Editing a nanobody against a DUF222 domain-containing protein

The target was a DUF222 domain-containing protein from Pseudonocardia sp. MH-G8: MPPSRATAKAHDCKPVNHPNRPMPSNTCSTKLGGMSAVAAYERLHEAIEELRTAAESALASDGELMSVLSVTEGVSRQLDYLTVSTTAALQRRGTFAERGYRKPEGALTDLLGCDSYEARRRVVAAEQACEQIGLDGTVLPARLPATGKAFAAGQAGLRHVEVIAALLNTPEAGRITDWQRAGLEEQLAGMAGEYSPGQLRKLGTQLLEAAGRRRSRA

The starting nanobody, numbered sequentially along its chain, was: EVQLVESGGGLVQAGGSLRLSCAASGFILSLLYTTWYRQAPGKEREWVAAIGLADFITYADSVKGRFTISRDNSKNTVYLQMNSLKPEDTAVYYCNVGMYGSGGGGLQYWGQGTQVTVSS

Modelled complex:
């Protein structure tokens, strides 16, 4: 018997500054096969409050607290992916250009209130880790598909995506076969859940050099 | 109190199957990164399979297609289903729970291991 996630509160909804508004105000919808954004946010908020209450309990064991810390990092990574993938979706629709932005970074600064450096990080990650649109309008896979999956799952963080992209865009990466490059990306993505971005960079450099030596000898 | 207890090992003929279990107390495995390792006599411990948040799963090349990692959150237990076993799979299998920094020597926890022996 699967649990239901489709139970929405009967809130009139707008996903911005004023989440609780009477019906019928603005955009509040239930997606086919899913929850509306308002209902999803309300459940997320409740889950965060439950975790906070559990973590504040004097009865929580150290192992439970460490589990909460770990999942908090993982959820933070998943939320970064959501921001990046939503940015990619708006880019694919041409939304930022239609609203007069020459660069998506400016749009993200206005929407998120983040500095231009942070906006650019998300734009670059969207270009690497999310589905692309070809010239004919065809949906193409992400440039770094294994990394994108790890990012979505909270195994890789935003900085891991940047590290993997940087490693695979070096001249050394251009000297190995496409098959070796895909295998290396998959390996690095799998390691992101255990290694910090700095550790991943050091290990990835070594792995890339080893792959290049094998290709040179062949 | 944190404990990881592996079980399900034993003697099996080549081509056979076994299911290993890693039961945890003190940790919430559905929120963590759980890894199976194995160690044959005289060899270094070898990574086998892992399962993380959102059921993110990875396998070593040597077991891909033959082994399946899974988890039952209601029992706080991670499983390793091992099919098409070969004599090369003979080892003590260990369950490991690690935090995001565990690969760099950070905090991690090990069970006592369970012996798997595959006869030809």
């Amino acid at each position: 018997m699967p649990p239901s996630r489709a139970t929405a509160k009967a809130h009139d909804c707008k996903p911005v500054n004023h989440p609780n508004r009477p019906m019928p105000s603005n955009t509040c919808s239930t997606k086919l096969g899913g929850m509306s954004a308002v209902a999803a946010y309300e459940r997320l908020h409740e889950a965060i409050e439950e975790l906070r209450t559990a973590a504040e309990s004097a009865l929580a064991s150290d192992g439970e607290l460490m589990s909460v810390l770990s999942v908090t990092e993982g959820v933070s990574r998943q939320l970064d992916y959501l921001t990046v993938s939503t940015t990619a979706a708006l880019q694919r629709r041409g939304t930022f250009a239609e609203r007069g932005y020459r660069k998506p970074e400016g749009a993200l600064t206005d929407l998120l209130g983040c500095d231009s450096y942070e906006a650019r990080r998300r734009v670059v990650a969207a270009e690497q880790a999310c589905e692309q649109i070809g010239l004919d309008g065809t949906v193409l896979p992400a440039r770094l598909p294994a990394t994108g999956k790890a990012f979505a799952a909270g195994q890789a963080g935003l900085r891991h995506v940047e590290v993997i992209a940087a490693l695979l865009n070096t001249p050394e990466a251009g000297r190995i076969t496409d098959w070796q490059r895909a295998g290396l990306e998959e390996q690095l993505a799998g390691m992101a859940g255990e290694y910090s971005p700095g550790q991943l960079r050091k290990l990835g450099t070594q792995l890339l050099e080893a792959a290049g030596r094998r290709r040179s000898r062949a | 109190e944190v404990q990881l207890v592996e079980s399900g090992g034993g003697l099996v003929q080549a081509g056979g199957s076994l299911r290993l279990s890693c039961a945890a107390s003190g940790f919430i495995l559905s929120l963590l990164y759980t890894t199976w390792y194995r160690q044959a006599p005289g060899k270094e411990r070898e990574w086998v399979a892992a399962i993380g948040l959102a059921d993110f799963i990875t396998y070593a090349d040597s077991v891909k297609g033959r082994f399946t990692i899974s988890r039952d959150n209601s029992k706080n237990t991670v499983y390793l289903q091992m099919n098409s076993l070969k004599p090369e799979d003979t080892a003590v299998y260990y369950c490991n729970v690690g935090m995001y920094g565990s690969g760099g020597g950070g905090l991690q926890y090990w069970g006592q291991g369970t012996q798997v022996t595959v006869s030809s």

Every structure and every effect on binding described here came from computation rather than experiment.

1. Grafting G to A at position 52 onto the starting design, our parent sequence, loosened its predicted grip on the target. This CDR2 glycine had only grazed target Q155. With the methyl group added, the nanobody could not be placed reliably, and that faint contact did not explain why.

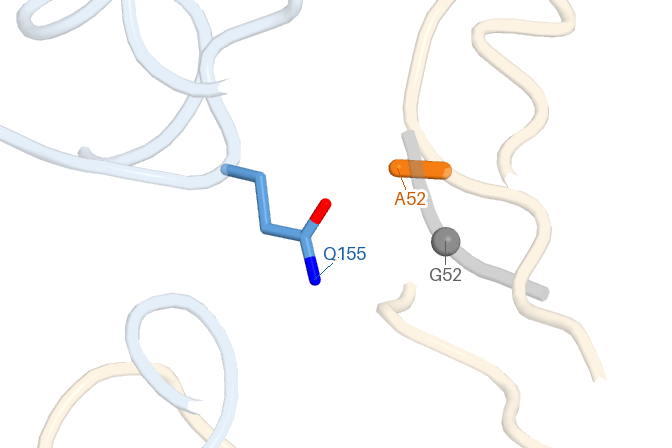
G to A at position 52, with the old side chain in gray, the new one in orange and target Q155 in blue. These views use one predicted model apiece and draw its polar contacts as dashes; the text counts only contacts that most of the models share.

2. The variant with I to T at position 28 and F to Y at position 56 was expected to bind more weakly than the parent sequence. In CDR1, I28 had rested on target S67 and hydrogen-bonded to it through the backbone. In CDR2, F56 had covered target K149, A150, A153 and Q155. Both edits added a hydroxyl, but the resulting pose was uncertain and neither could be blamed alone.

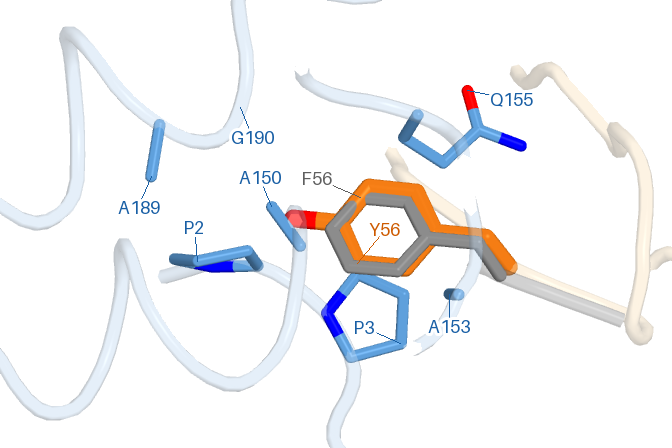
F to Y at position 56, with target residues including A150, A153 and Q155.

3. Given L to Y at position 31 and L to S at position 32, the model expected diminished binding. Both CDR1 leucines had lain against target S67, with L31 also reaching target V71. No dependable pose emerged. Making this nonpolar patch more polar may have been costly, though the edits were not separated.

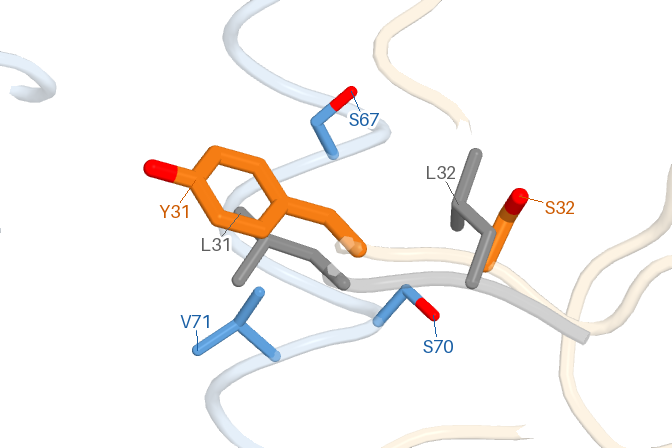
L to Y at position 31 and L to S at position 32, with target S67, S70 and V71.

4. Following I to T at position 28 and L to R at position 53, the complex was predicted to be less stable, and its geometry was unresolved. Binder L53, in CDR2, had sat on target V71 and G74, a nonpolar stretch of helix that would plausibly resist a long, charged side chain. The threonine, replacing an isoleucine beside target S67, could also have been responsible.

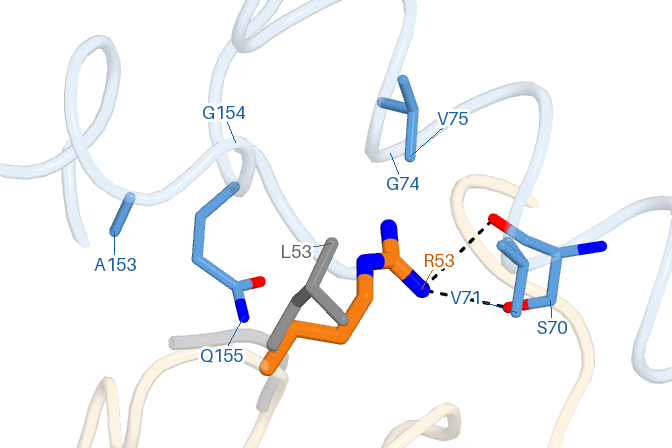
L to R at position 53, with target residues including V71, G74 and V75.

5. The edit F to L at position 56 was flagged for a possible loss of predicted affinity. The binder's ring had spread over target K149, A150, A153 and Q155, whereas the leucine variant found no convincing placement. Leucine is also hydrophobic, so the ring's size and flatness probably mattered on this alanine-rich surface.

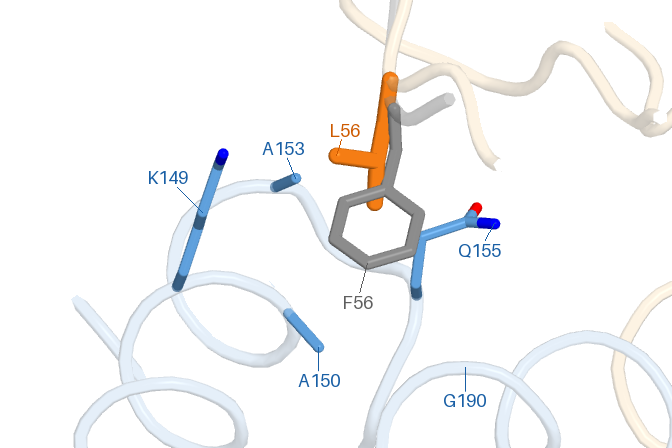
F to L at position 56, with target K149, A150, A153 and Q155.

6. The next edit was Y to F at position 100, and the computed hold on the target was looser. This CDR3 tyrosine had contacted target E73, G74, R77 and G193 while hydrogen-bonding to the backbone of target G154. Removing just its hydroxyl left the pose in doubt, suggesting that the bond helped anchor the loop.

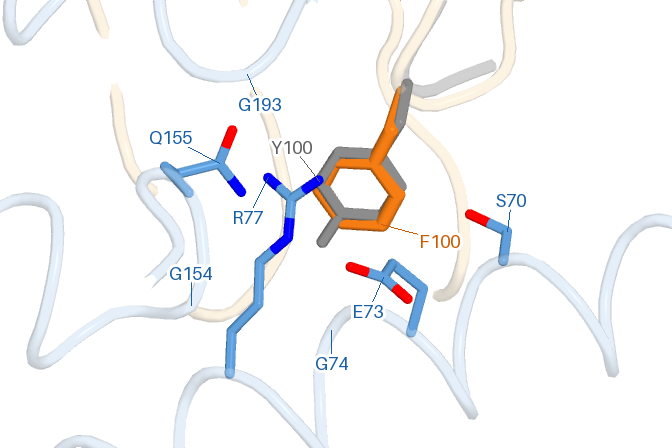
Y to F at position 100, with target E73, G74, R77, G154 and G193.

7. Introducing Y to R at position 33 improved the nanobody's modelled grip. The CDR1 tyrosine had leaned on target Q155 and E194. Arginine stayed against E194 and formed a salt bridge with it. Pairing with that acidic side chain apparently outweighed the loss of a salt bridge between the binder's framework K64 and target E186. This variant became the parent sequence.

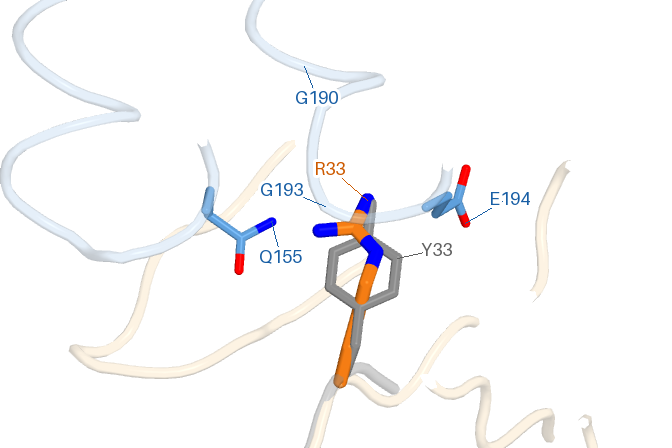
Y to R at position 33, with target Q155, G190, G193 and E194.

8. The variant carrying I to M at position 28 and R to K at position 33 was predicted to bind far more weakly than the parent sequence. Binder I28 had touched target E64 and S67, and binder R33 had paired with target E194. The new complex could not be modelled with confidence. Lysine kept the charge but may have lacked arginine's reach and bonding geometry, or methionine may have fitted poorly.

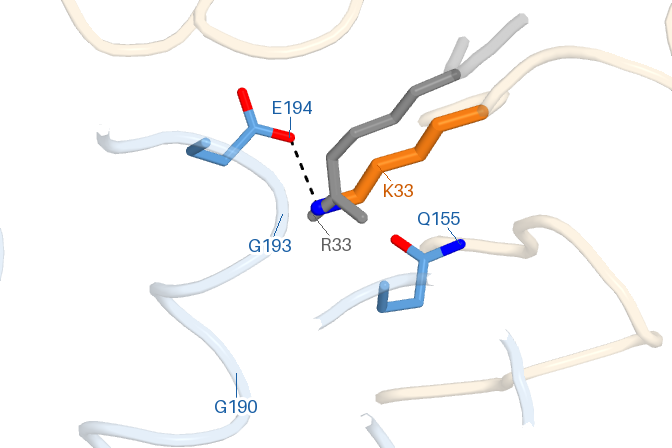
R to K at position 33, with target Q155, G190, G193 and E194.

9. With L to F at position 31, the model expected improved binding. Leucine had met target S67 and V71. Phenylalanine kept those contacts, extended to target L51 and V68, and made a backbone hydrogen bond to target S70, which binder Y100 now touched too. The larger ring seemed to fill this hydrophobic patch better, and the edit was carried forward.

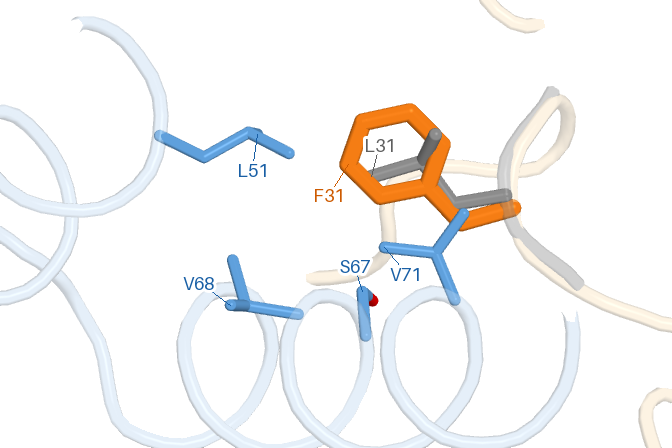
L to F at position 31, with target L51, S67, V68 and V71.

10. After G to T at position 101 and G to L at position 103, both in CDR3, the modelled complex was less stable. Where glycine had only brushed target E194, binder T101 hydrogen-bonded to it and met target Y195. But binder position 103 lost its backbone bond to E194 and kept no steady contact. Binder Y100 also left target S70, E73 and G74, while gaining bonds to target R77 and A192. The new bonds apparently did not repay the rearrangement.

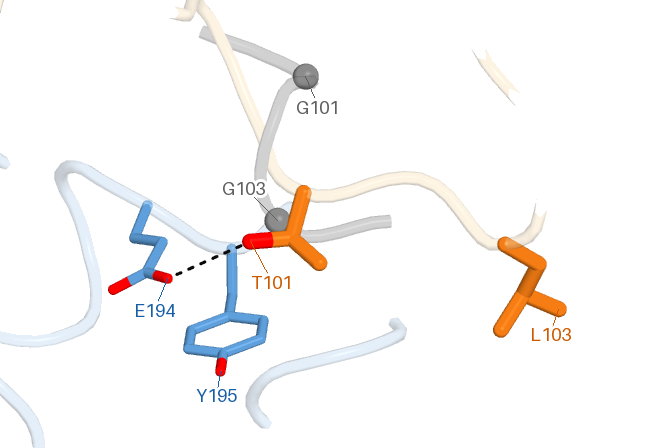
G to T at position 101 and G to L at position 103, with target E194 and Y195 and the old binder laid onto the new pose.

11. For Y to D at position 100, the prediction flagged a large loss of affinity. Tyrosine had packed broadly and bonded to the backbones of target G154 and Y195, whereas aspartate merely skimmed target S70 and E73. Binder S102 also lost its backbone bond to target E194, and new bonds from binder W47 and L53 did not compensate. Aspartate was probably too short, and its charge unwelcome near target E73.

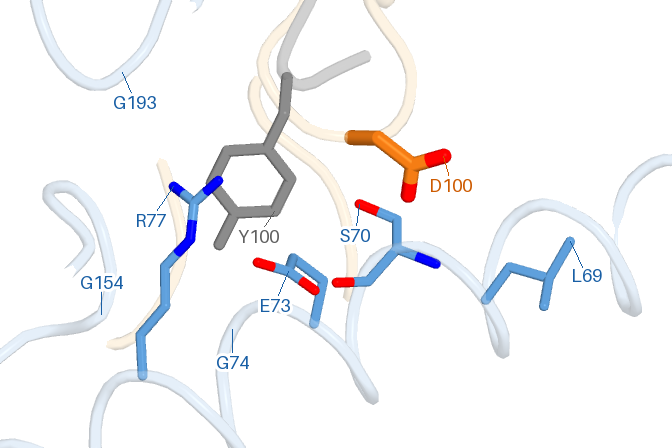
Y to D at position 100, with target residues including S70, E73, R77 and G154.

12. The edit here was Y to L at position 109, and the predicted hold became far looser. This CDR3 tyrosine had made only glancing contact with target M66, yet without it no trustworthy pose appeared. The contacts did not account for so large an effect; perhaps the ring supported the loop's shape.

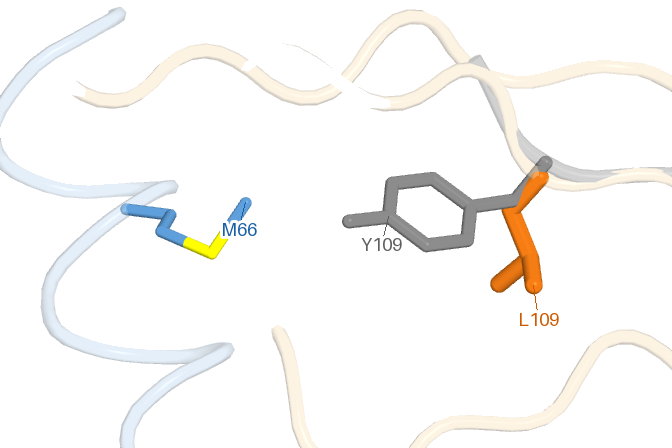
Y to L at position 109, with target M66 and the variant laid onto the earlier design's pose.

13. Grafting A to T at position 54 and F to V at position 56 onto the parent sequence loosened its computed grip. Binder A54 had rested on target A153, and threonine hydrogen-bonded to that residue's backbone instead. Valine, replacing the broad ring, scarcely reached target A153 and Q155. Lost packing seemed the likelier cause, although this variant did not isolate it.

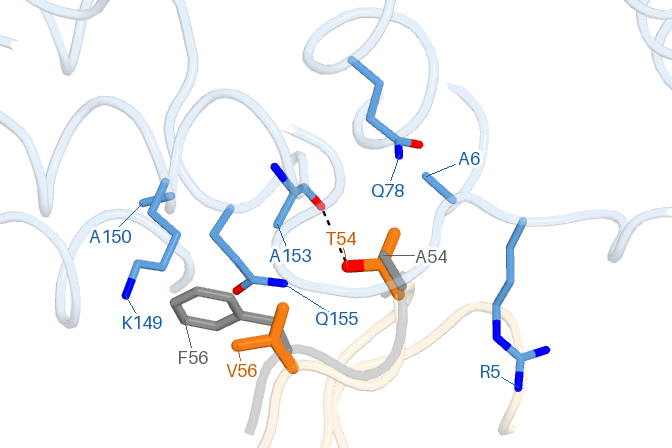
A to T at position 54 and F to V at position 56, with target residues including K149, A150, A153 and Q155.

14. The variant combining F to L at position 31 with G to S at position 104 was expected to show weaker binding than the parent sequence. In CDR3, serine turned a marginal contact with target Q199 into a hydrogen bond. Leucine, however, gave up target L51 and V68 and the backbone bond to target S70, which presumably cost more than any gain from the serine.

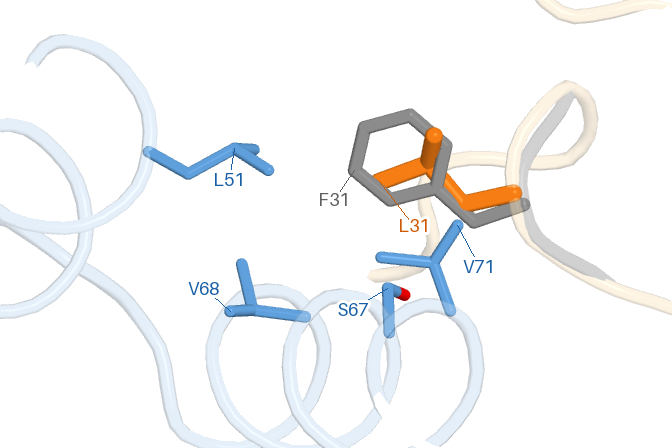
F to L at position 31, with target L51, S67, V68 and V71.

15. Given F to V at position 27 and L to I at position 53, the model anticipated improved binding. In CDR1, valine lay against target G63 as phenylalanine had. Isoleucine kept target G74 but lost target V71, and binder Y100 moved off target S70. These contacts did not explain the gain, and neither edit could be credited alone. Both entered the parent sequence.

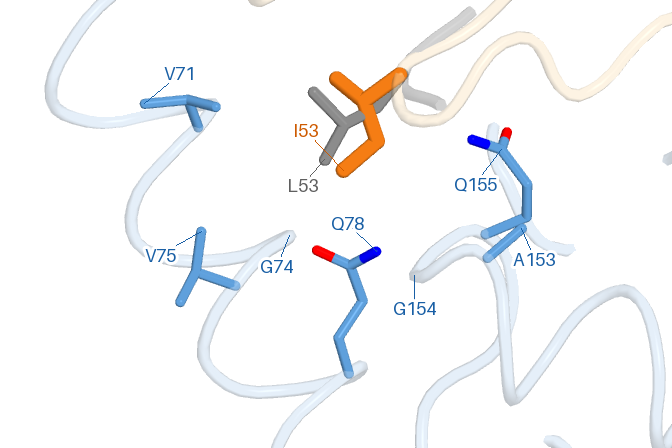
L to I at position 53, with target residues including V71, G74, V75 and Q78.

16. Following F to V at position 56, now alone, the complex was computed to be less stable. The ring had spanned target A150, A153 and Q155, while valine reached only A153. Binder R33 lost hydrogen bonds to target Q155 and G190, and binder I53 left target G74, although binder F31 regained its bond to target S70. A large ring here appeared to steady neighboring contacts as well as its own.

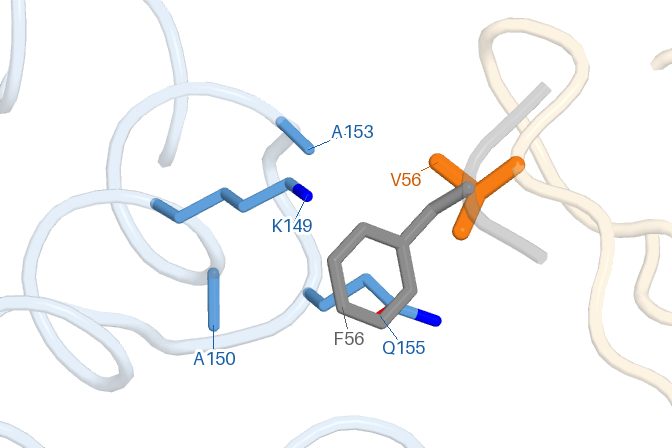
F to V at position 56, with target K149, A150, A153 and Q155.

17. On its own, F to L at position 31 was flagged for a possible drop in predicted affinity. Leucine retained target S67, V68 and V71 but fell short of target L51. With no other contact changed, this supported the idea that phenylalanine's advantage lay in its reach.

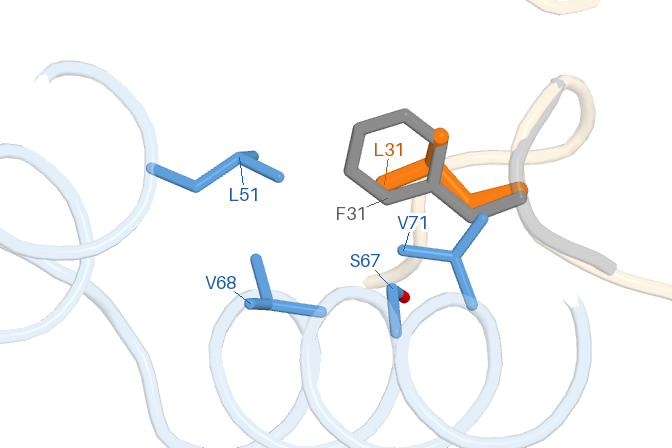
F to L at position 31, beside target L51, S67, V68 and V71.

18. The edits were G to A at position 52 and F to Y at position 56, and the modelled hold was tighter. Alanine, like glycine, hardly touched target Q155. Tyrosine kept target A150, A153 and Q155 and added target K149, while binder R33 lost its bond to the backbone of target G190. The wider packing may have helped, but the contributions were not separable. Each edit had appeared in an earlier losing variant, so the surrounding sequence seemed to matter. Both were kept.

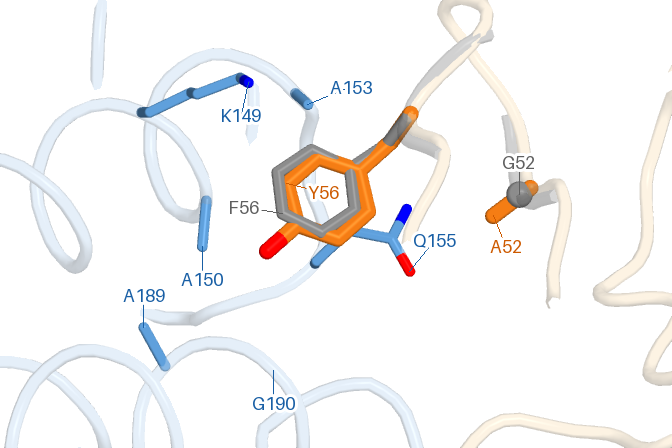
G to A at position 52 and F to Y at position 56, with target residues including K149, A150, A153 and Q155.

That variant was the best overall, with a confidently modelled interface and far better predicted binding than the starting design. It carried V27, F31, R33, A52, I53 and Y56: EVQLVESGGGLVQAGGSLRLSCAASGVILSFLRTTWYRQAPGKEREWVAAIAIADYITYADSVKGRFTISRDNSKNTVYLQMNSLKPEDTAVYYCNVGMYGSGGGGLQYWGQGTQVTVSS

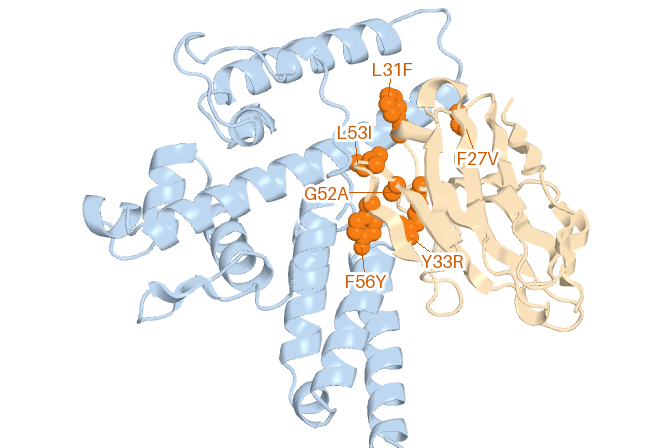
The whole final complex, with the target in pale blue, the binder in pale orange and the side chains that differ from the start as orange spheres.

The predictions favored a binder that laid aromatic rings on the target's helices and supplied a partner for its acidic E194. Binder position 31 did best with phenylalanine, reaching target L51, V68 and V71, and position 33 with arginine, forming the salt bridge. Binder position 56 called for a ring over target A150 and A153, either phenylalanine or, alongside binder A52 in the final sequence, tyrosine. Binder position 100 needed tyrosine, with its hydroxyl available to target G154. Around these, binder I28 and L32 held target S67, and the backbones of binder S102 and G103 bonded to target E194.

The predictions argued against smaller side chains at binder positions 31, 56 and 100, and against leucine in place of binder Y109, despite its slight contact. More tentatively, since these edits came in pairs, they disfavored replacing binder I28, putting lysine at 33, making 31, 32 or 53 more polar, and enlarging the glycines at 101 and 103. New hydrogen bonds generally did not make up for lost aromatic packing, and an edit rejected in one sequence could still belong in a better one.